Biochemist: Which surface of the target, holo-ACP synthase from Paenibacillus, does this nanobody cover? Residues are numbered sequentially along each chain, not by an antibody scheme.

Target: MIGVGTDIVNFSHLRAITLVQEDPFIQKTYTPNEIAQAISRPEPFYYYVTRFAGKEAVFKSLAISGEGVSLKEIEILNDAEGRPNVILHGEIAKRVLQSSCAQVKISLSYDTDYAVAFAIAADGRSI

Starting nanobody: EVQLVESGGGLVQAGGSLRLSCVASGISDGLDYMAWYRQPPGNERDWVATIVRSFTLYADSVKGRFTVSRDNAKNTLYLQMNSLEPEDTATYYCWDYKYAIWGQGTLVTVSS

Modelled complex:
Amino acid sequence: MIGVGTDIVNFSHLRAITLVQEDPFIQKTYTPNEIAQAISRPEPFYYYVTRFAGKEAVFKSLAISGEGVSLKEIEILNDAEGRPNVILHGEIAKRVLQSSCAQVKISLSYDTDYAVAFAIAADGRSI
Amino acid sequence: EVQLVESGGGLVQAGGSLRLSCVASGISDGLDYMAWYRQPPGNERDWVATIVRSFTLYADSVKGRFTVSRDNAKNTLYLQMNSLEPEDTATYYCWDYKYAIWGQGTLVTVSS
């Protein structure tokens, strides 16, 4: 295990963000694949905020510099069974390759007012 | 009662720099979710930059020229604007996502 990250986000703090696909926050924070999954849901807002918490948790788990990186480089997609999987891109991916990190695991949950995320960055030996 | 007050606007020649300030009052929990917008004369309000927790986002038209930052001890959001162009002429507004409020704006005029 290399690191652990957690994040909690109050939905009310981001409710003013517009959720249309062309919203600058959405376009700069989420990949096209993430947007496609979000807009297929009845309430994309909760999907976006939960993924925002997830991206923050993943970043914290990596114990790397945040200089010059963006949250779009941390992609979180559901597989066919609805389980979230982490894919790293860009500068974050490069910095992770220079570490012993082999994979990142994530768990996401939310209730009425809060989204919570936990992430574990692991080397190839232990999970 | 929460208020946002922008300042630092003015007239500047193309290629010049300005730093805008947005002072928040009535906020005790930090400036974690803030943005700058601008409204060019006769046009709609356009997004400029957002600061969310430790991350910053920029419109393509200002990336590399503008830098958003904050000082939570002073309850102040900043926009450093470099290499200004006449197309940057607008009234600049700060926006707080948590409280859903705008400031009154500060006018920036960039002369050619």

Structural biologist: A mostly helical patch. The target's His13, Leu14, Ala16, Ile17, Phe25 and Phe52 make a largely nonpolar surface, with charged Asp7, Lys28 and Glu56 nearby. All structures and binding outcomes here are predicted by computer, not measured. Each variant is made from the template, the best design so far, and compared with it.

Biochemist: What does Tyr33Leu do in the binder's CDR1? The tyrosine lies against the target's His13 and Leu14.

Structural biologist: Predicted binding is about the same, so the template stays. Leucine keeps Leu14 but loses His13; small gains in CDR2 may compensate.

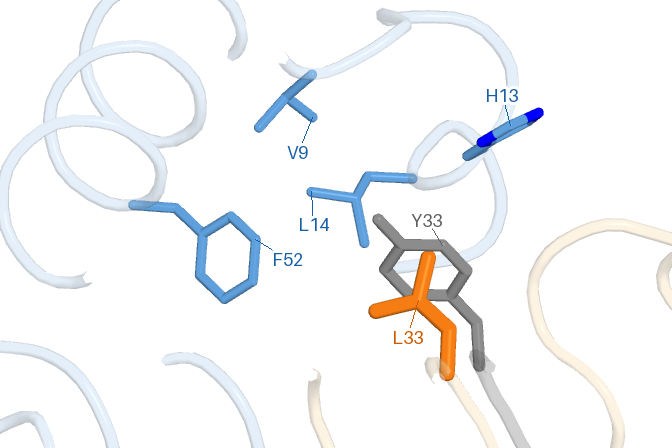
Tyr33Leu, with the old side chain gray, the new one orange, and target residues including His13 and Leu14 blue. These views use one predicted model apiece and draw its polar contacts as dashes; some don't hold up in repeat predictions, and the text doesn't count them.

Biochemist: And Phe55Ile in CDR2, where the ring meets the target's Glu56, Phe59 and Leu71?

Structural biologist: It ties in silico and is not kept. Isoleucine touches the target's Phe52 and Leu71, suggesting that another hydrophobic shape can serve here.

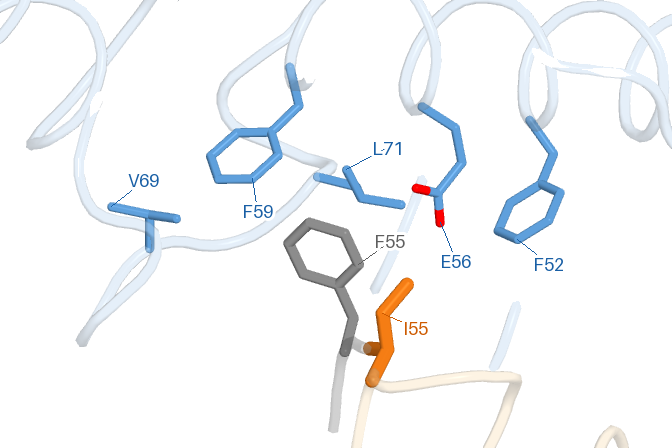
Phe55Ile beside the target's Phe52, Glu56, Phe59 and Leu71.

Biochemist: What about Tyr33Phe with Ser54Arg? The tyrosine touches the target's His13 and Leu14, while the serine has no steady partner.

Structural biologist: Predicted binding is stronger, and this becomes the template. Phe33 keeps those contacts and adds the target's Phe52. Arg54 forms a salt bridge with the target's Glu56 and touches Phe59, though it lies near positive Lys60. The binder's Lys98 also gains a hydrogen bond to His13. Better nonpolar packing or charge pairing could be responsible; neither change is isolated.

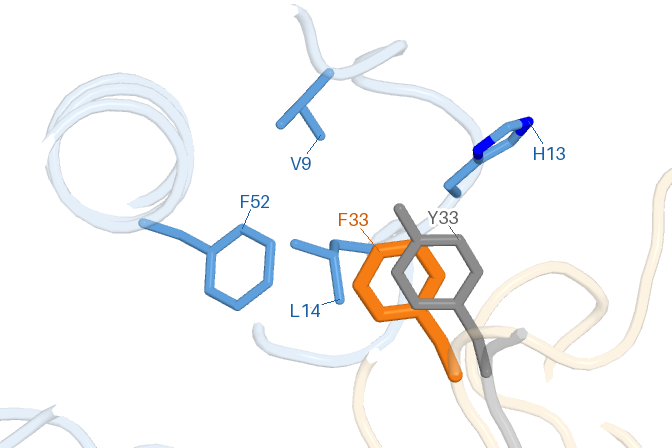
Tyr33Phe near the target's His13, Leu14 and Phe52.

Biochemist: The binder's Tyr58 only grazes the target's Lys28. How does Tyr58Gln fare?

Structural biologist: It is computed to be neutral and is left behind. Glutamine is just as peripheral.

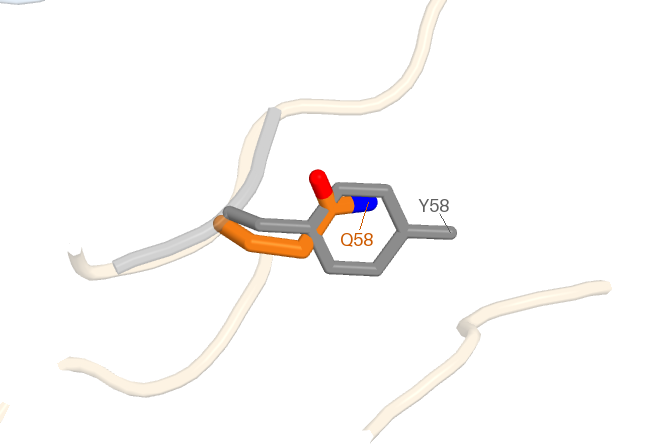
Tyr58Gln, with no target residue close enough to draw.

Biochemist: And Arg53Gly? That arginine pairs with the target's Asp7, hydrogen-bonds to the Ile8 backbone and rests against Phe52.

Structural biologist: This is a poorer predicted binder. Glycine merely brushes the target's Glu56. Losing both the charge pair and the bond to the target's strand is the likely cost.

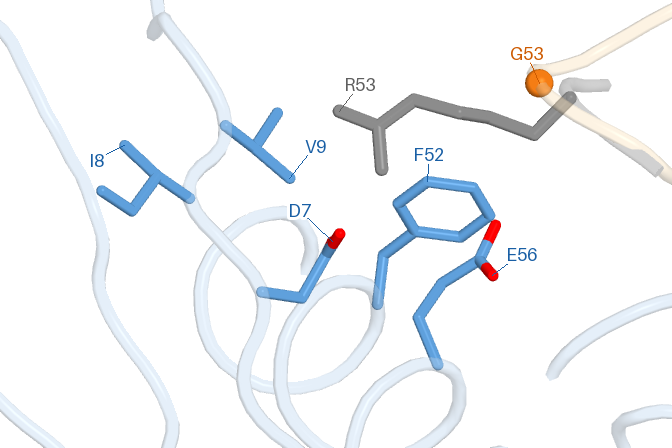
Arg53Gly beside the target's Asp7, Ile8, Phe52 and Glu56.

Biochemist: What of Tyr58Thr, back at that glancing contact with the target's Lys28?

Structural biologist: Predicted binding holds level, and tyrosine stays. Threonine hardly reaches Lys28 either, so this position probably contributes little.

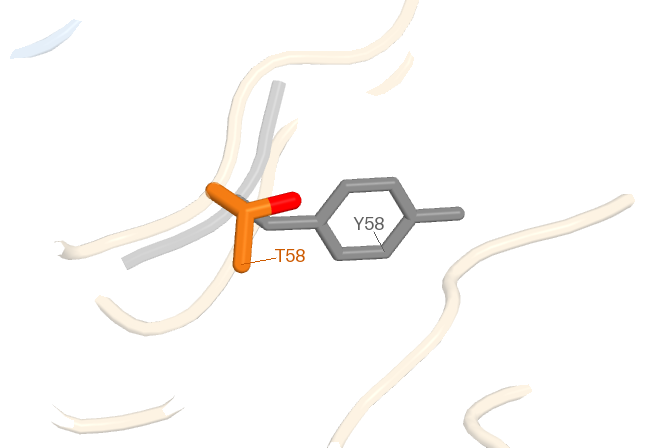
Tyr58Thr, with no target residue near enough to show.

Biochemist: In CDR3, Tyr97 touches the target's Ala16, Ile17 and Phe25, and its backbone hydrogen-bonds to that of Ala16. What does Tyr97Thr do?

Structural biologist: It performs about equally in silico and is not adopted. Threonine retains only Ile17, and the binder's Lys98 loses its hydrogen bond. The binder's Trp95 now reaches Ile17, perhaps offsetting the losses.

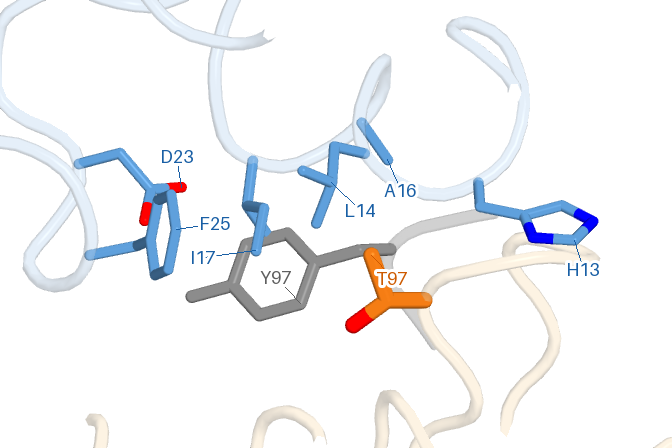
Tyr97Thr among the target's Ala16, Ile17 and Phe25.

Biochemist: And Lys98Tyr? The lysine lies along the target's His13 and hydrogen-bonds to it.

Structural biologist: Predicted binding is weaker. Tyrosine contacts the target's Ser12 and His13 without that bond. A rigid, neutral ring may suit this polar spot less than a flexible, charged chain.

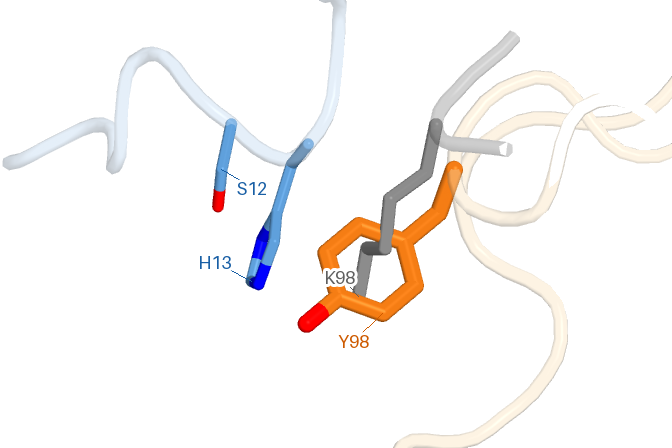
Lys98Tyr next to the target's Ser12 and His13.

Biochemist: How about Tyr97Ser, replacing the ring that meets the target's Ala16, Ile17 and Phe25?

Structural biologist: It underperforms in silico. Serine touches Ile17 and hydrogen-bonds to the target's His13 backbone, while the binder's Lys98 again loses its bond. Serine offers less nonpolar surface than threonine, which may explain their difference.

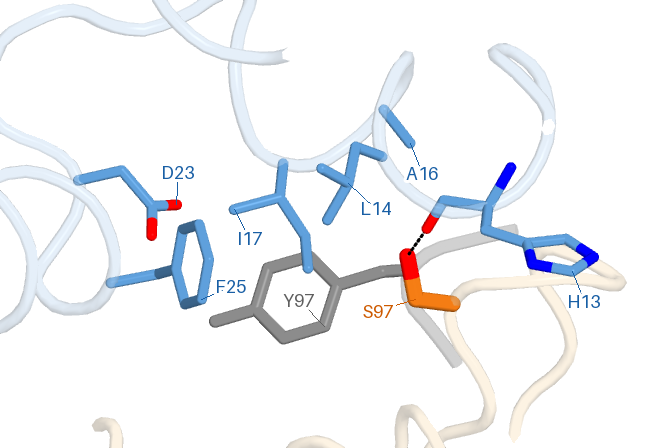
Tyr97Ser with the target's His13, Ala16, Ile17 and Phe25.

Biochemist: Suppose Val52Met comes with Tyr97Arg. The valine touches the target's Phe25 and Phe52, and the tyrosine its Ala16, Ile17 and Phe25.

Structural biologist: The pair is computed to be unfavorable. Methionine keeps valine's partners. Arg97 contacts the target's Leu14 and Phe25 and forms a salt bridge with Asp23, but gives up Ala16 and Ile17. That loss or methionine's bulk could outweigh the new bridge.

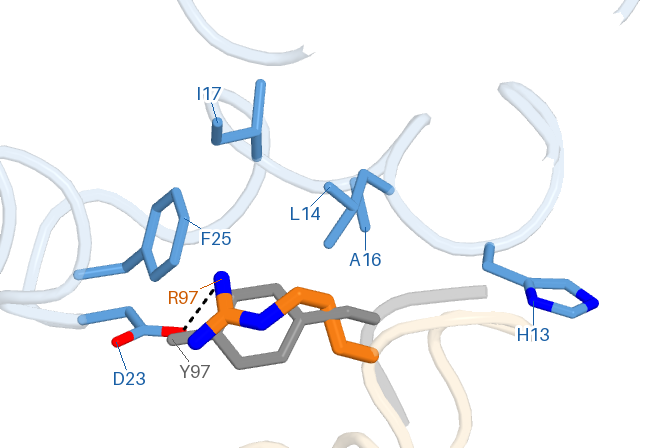
Tyr97Arg near the target's Leu14, Asp23 and Phe25.

Biochemist: What about Phe33Arg with Arg54Gly? The ring sits among the target's His13, Leu14 and Phe52, and the arginine engages its Glu56 and Phe59.

Structural biologist: Predicted binding is far weaker. No reliable arrangement of the complex emerges, so new contacts cannot be read. Putting a charge into a nonpolar patch while removing a salt bridge is a plausible cause.

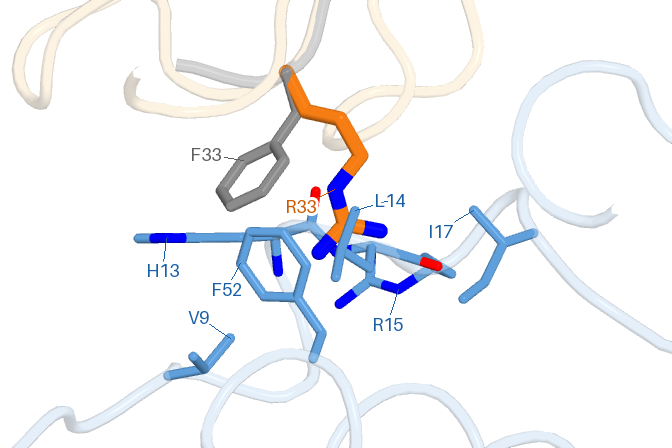
Phe33Arg laid onto the earlier design's pose, near the target's His13, Leu14 and Phe52.

Biochemist: And Arg54Trp with Phe55Ser? Both old residues contact the target's Glu56 and Phe59, and the phenylalanine also reaches Leu71.

Structural biologist: That variant is a poorer predicted binder. Tryptophan touches and hydrogen-bonds to Glu56, while serine retains only Leu71. The missing salt bridge, the reduced hydrophobic cover, or both may be to blame.

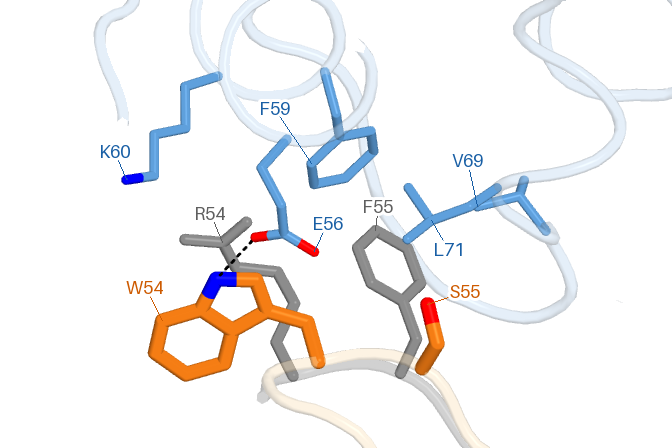
Arg54Trp and Phe55Ser beside the target's Glu56, Phe59 and Leu71.

Biochemist: What happens with Lys98Arg, given the lysine's hydrogen bond to the target's His13?

Structural biologist: Predicted binding is essentially unchanged, so lysine stays. Arginine preserves the contact and the bond, consistent with either long, positive side chain fitting here.

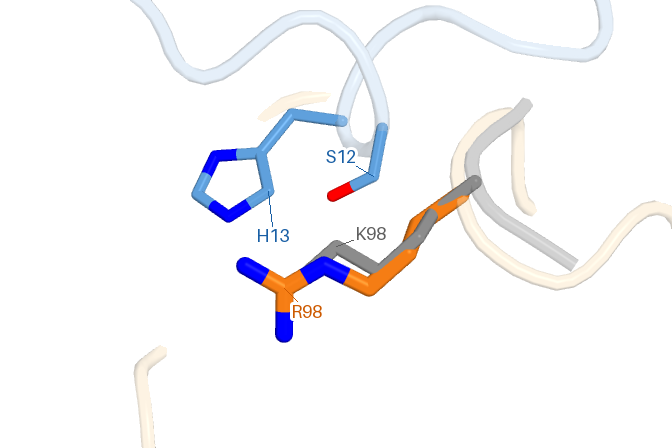
Lys98Arg next to the target's Ser12 and His13.

Biochemist: And Val52Ala, where the binder's valine meets the target's Phe25 and Phe52?

Structural biologist: It outperforms the template in silico and replaces it. Alanine keeps both partners, and the binder's Thr50 now reaches Phe25. The binder's Tyr97 gains the target's Leu14 and a backbone hydrogen bond with Arg15. A smaller side chain may let the surfaces settle closer. The binder's Lys98 loses its hydrogen bond, so that bond seems dispensable.

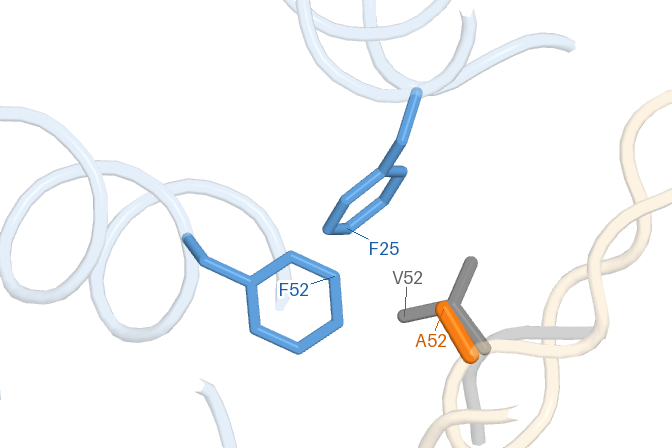
Val52Ala against the target's Phe25 and Phe52.

Biochemist: The binder's Tyr97 now touches the target's Leu14, Ala16, Ile17, Asp23 and Phe25, with hydrogen bonds to Asp23 and the Arg15 and Ala16 backbone. What does Tyr97Leu do?

Structural biologist: It is computed to be strongly unfavorable. Leucine only skims the target's helix from His13 to Ile17. Hydrophobicity alone apparently cannot replace a flat ring with a polar tip.

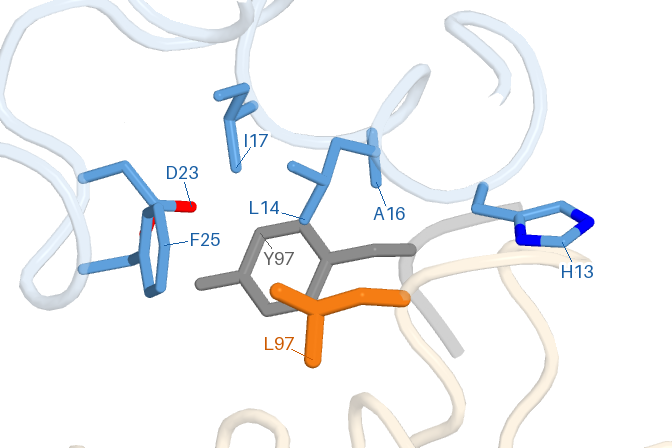
Tyr97Leu among the target's Leu14, Ala16, Ile17, Asp23 and Phe25.

Biochemist: And Tyr58Lys with Tyr97Trp? The first tyrosine grazes the target's Lys28; the second has the network just described.

Structural biologist: This is a much poorer predicted binder. Lys58 stays peripheral, tryptophan keeps only the target's Ala16 and Ile17, without hydrogen bonds, and the binder's Thr50 loses its contact. Earlier tolerance at position 58 points toward the larger ring as the cause, though the lysine is not tested alone.

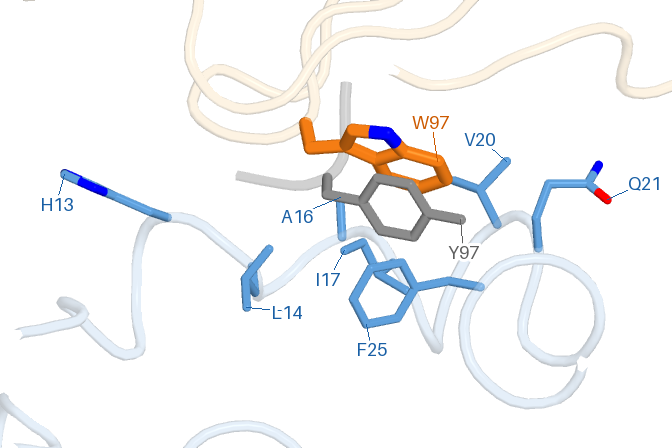
Tyr97Trp near the target's Ala16, Ile17 and Phe25.

Biochemist: In CDR1, Asp32 scarcely reaches the target's His13. How does Asp32Leu fare?

Structural biologist: Predicted binding is stronger, making this the template. Leucine rests against His13, probably covering its ring better than a short carboxylate can. The binder's Arg53 adds a salt bridge to the target's Glu56, and its Trp95 and Lys98 reach the target's Val20 and Ser12, respectively, although its Arg54 loses the target's Phe59.

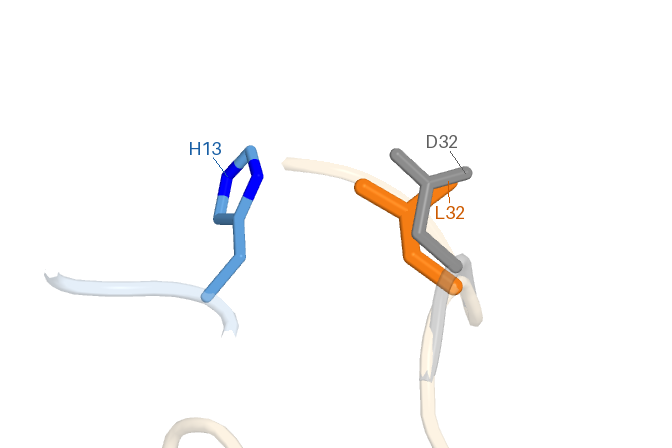
Asp32Leu beside the target's His13.

Biochemist: What about Arg53Tyr? The arginine now bridges the target's Asp7 and Glu56 and bonds to the Ile8 backbone.

Structural biologist: It underperforms in silico. Tyrosine touches the target's Val9, His13 and Phe52 and hydrogen-bonds to His13, while the binder's Phe33 trades those last two residues for the target's Ile17. As with glycine, losing the charge pairing and backbone bond probably matters most.

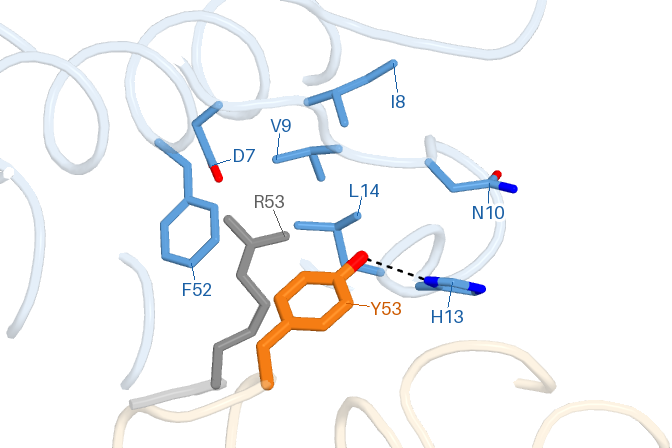
Arg53Tyr with the target's Asp7, Ile8, Val9, His13 and Phe52.

Biochemist: And Tyr97Thr on this template, where the tyrosine holds the target's helix around Ala16, along with Asp23 and Phe25?

Structural biologist: Predicted binding is far weaker. Threonine touches the target's Ile17 and bonds to its His13 backbone, while the binder's Thr50, Arg53 and Trp95 each lose an interaction, despite some new packing in CDR2. The same change is neutral on the earlier template, so the interface seems to have come to depend on tyrosine's wider network.

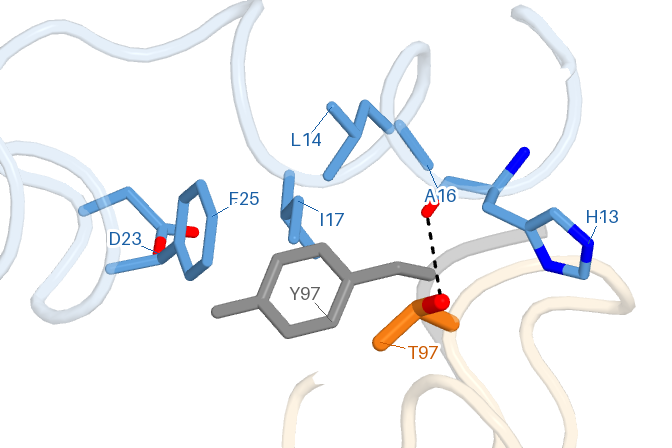
Tyr97Thr among the target's His13, Ala16, Ile17, Asp23 and Phe25.

Biochemist: Which design is best overall?

Structural biologist: The one carrying Asp32Leu, Tyr33Phe, Val52Ala and Ser54Arg. It is a far better predicted binder than the start, with a confidently modelled interface.

Its sequence is: EVQLVESGGGLVQAGGSLRLSCVASGISDGLLFMAWYRQPPGNERDWVATIARRFTLYADSVKGRFTVSRDNAKNTLYLQMNSLEPEDTATYYCWDYKYAIWGQGTLVTVSS

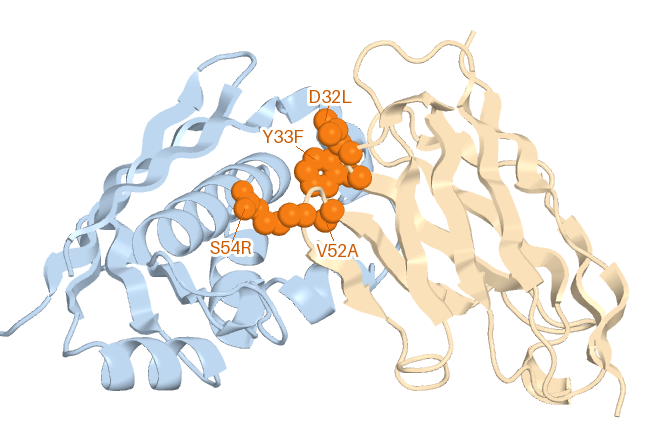
The final complex, with the target pale blue, the binder pale orange and the changed side chains as orange spheres.

Biochemist: So what does this target want from a binder?

Structural biologist: The predictions favor nonpolar cover for the target's His13, Leu14, Phe25 and Phe52, supplied by the binder's Leu32, Phe33 and a small Ala52. They favor arginines at binder positions 53 and 54, facing the acidic patch of the target's Asp7 and Glu56, and tyrosine at 97, combining ring packing with a hydrogen bond to the target's Asp23. Binder position 55 accepts phenylalanine or isoleucine, 98 accepts lysine or arginine, and 58 seems permissive. The framework's Trp47 and Asp60 meet the target's Lys28 but are untested.

The predictions argue against replacing the binder's Arg53 or Tyr97, or putting tyrosine at 98. Less certainly, since the changes come paired, they disfavor charge at 33, bulk at 52 and serine at 55. A change tolerated on one template needs checking again once the fit shifts.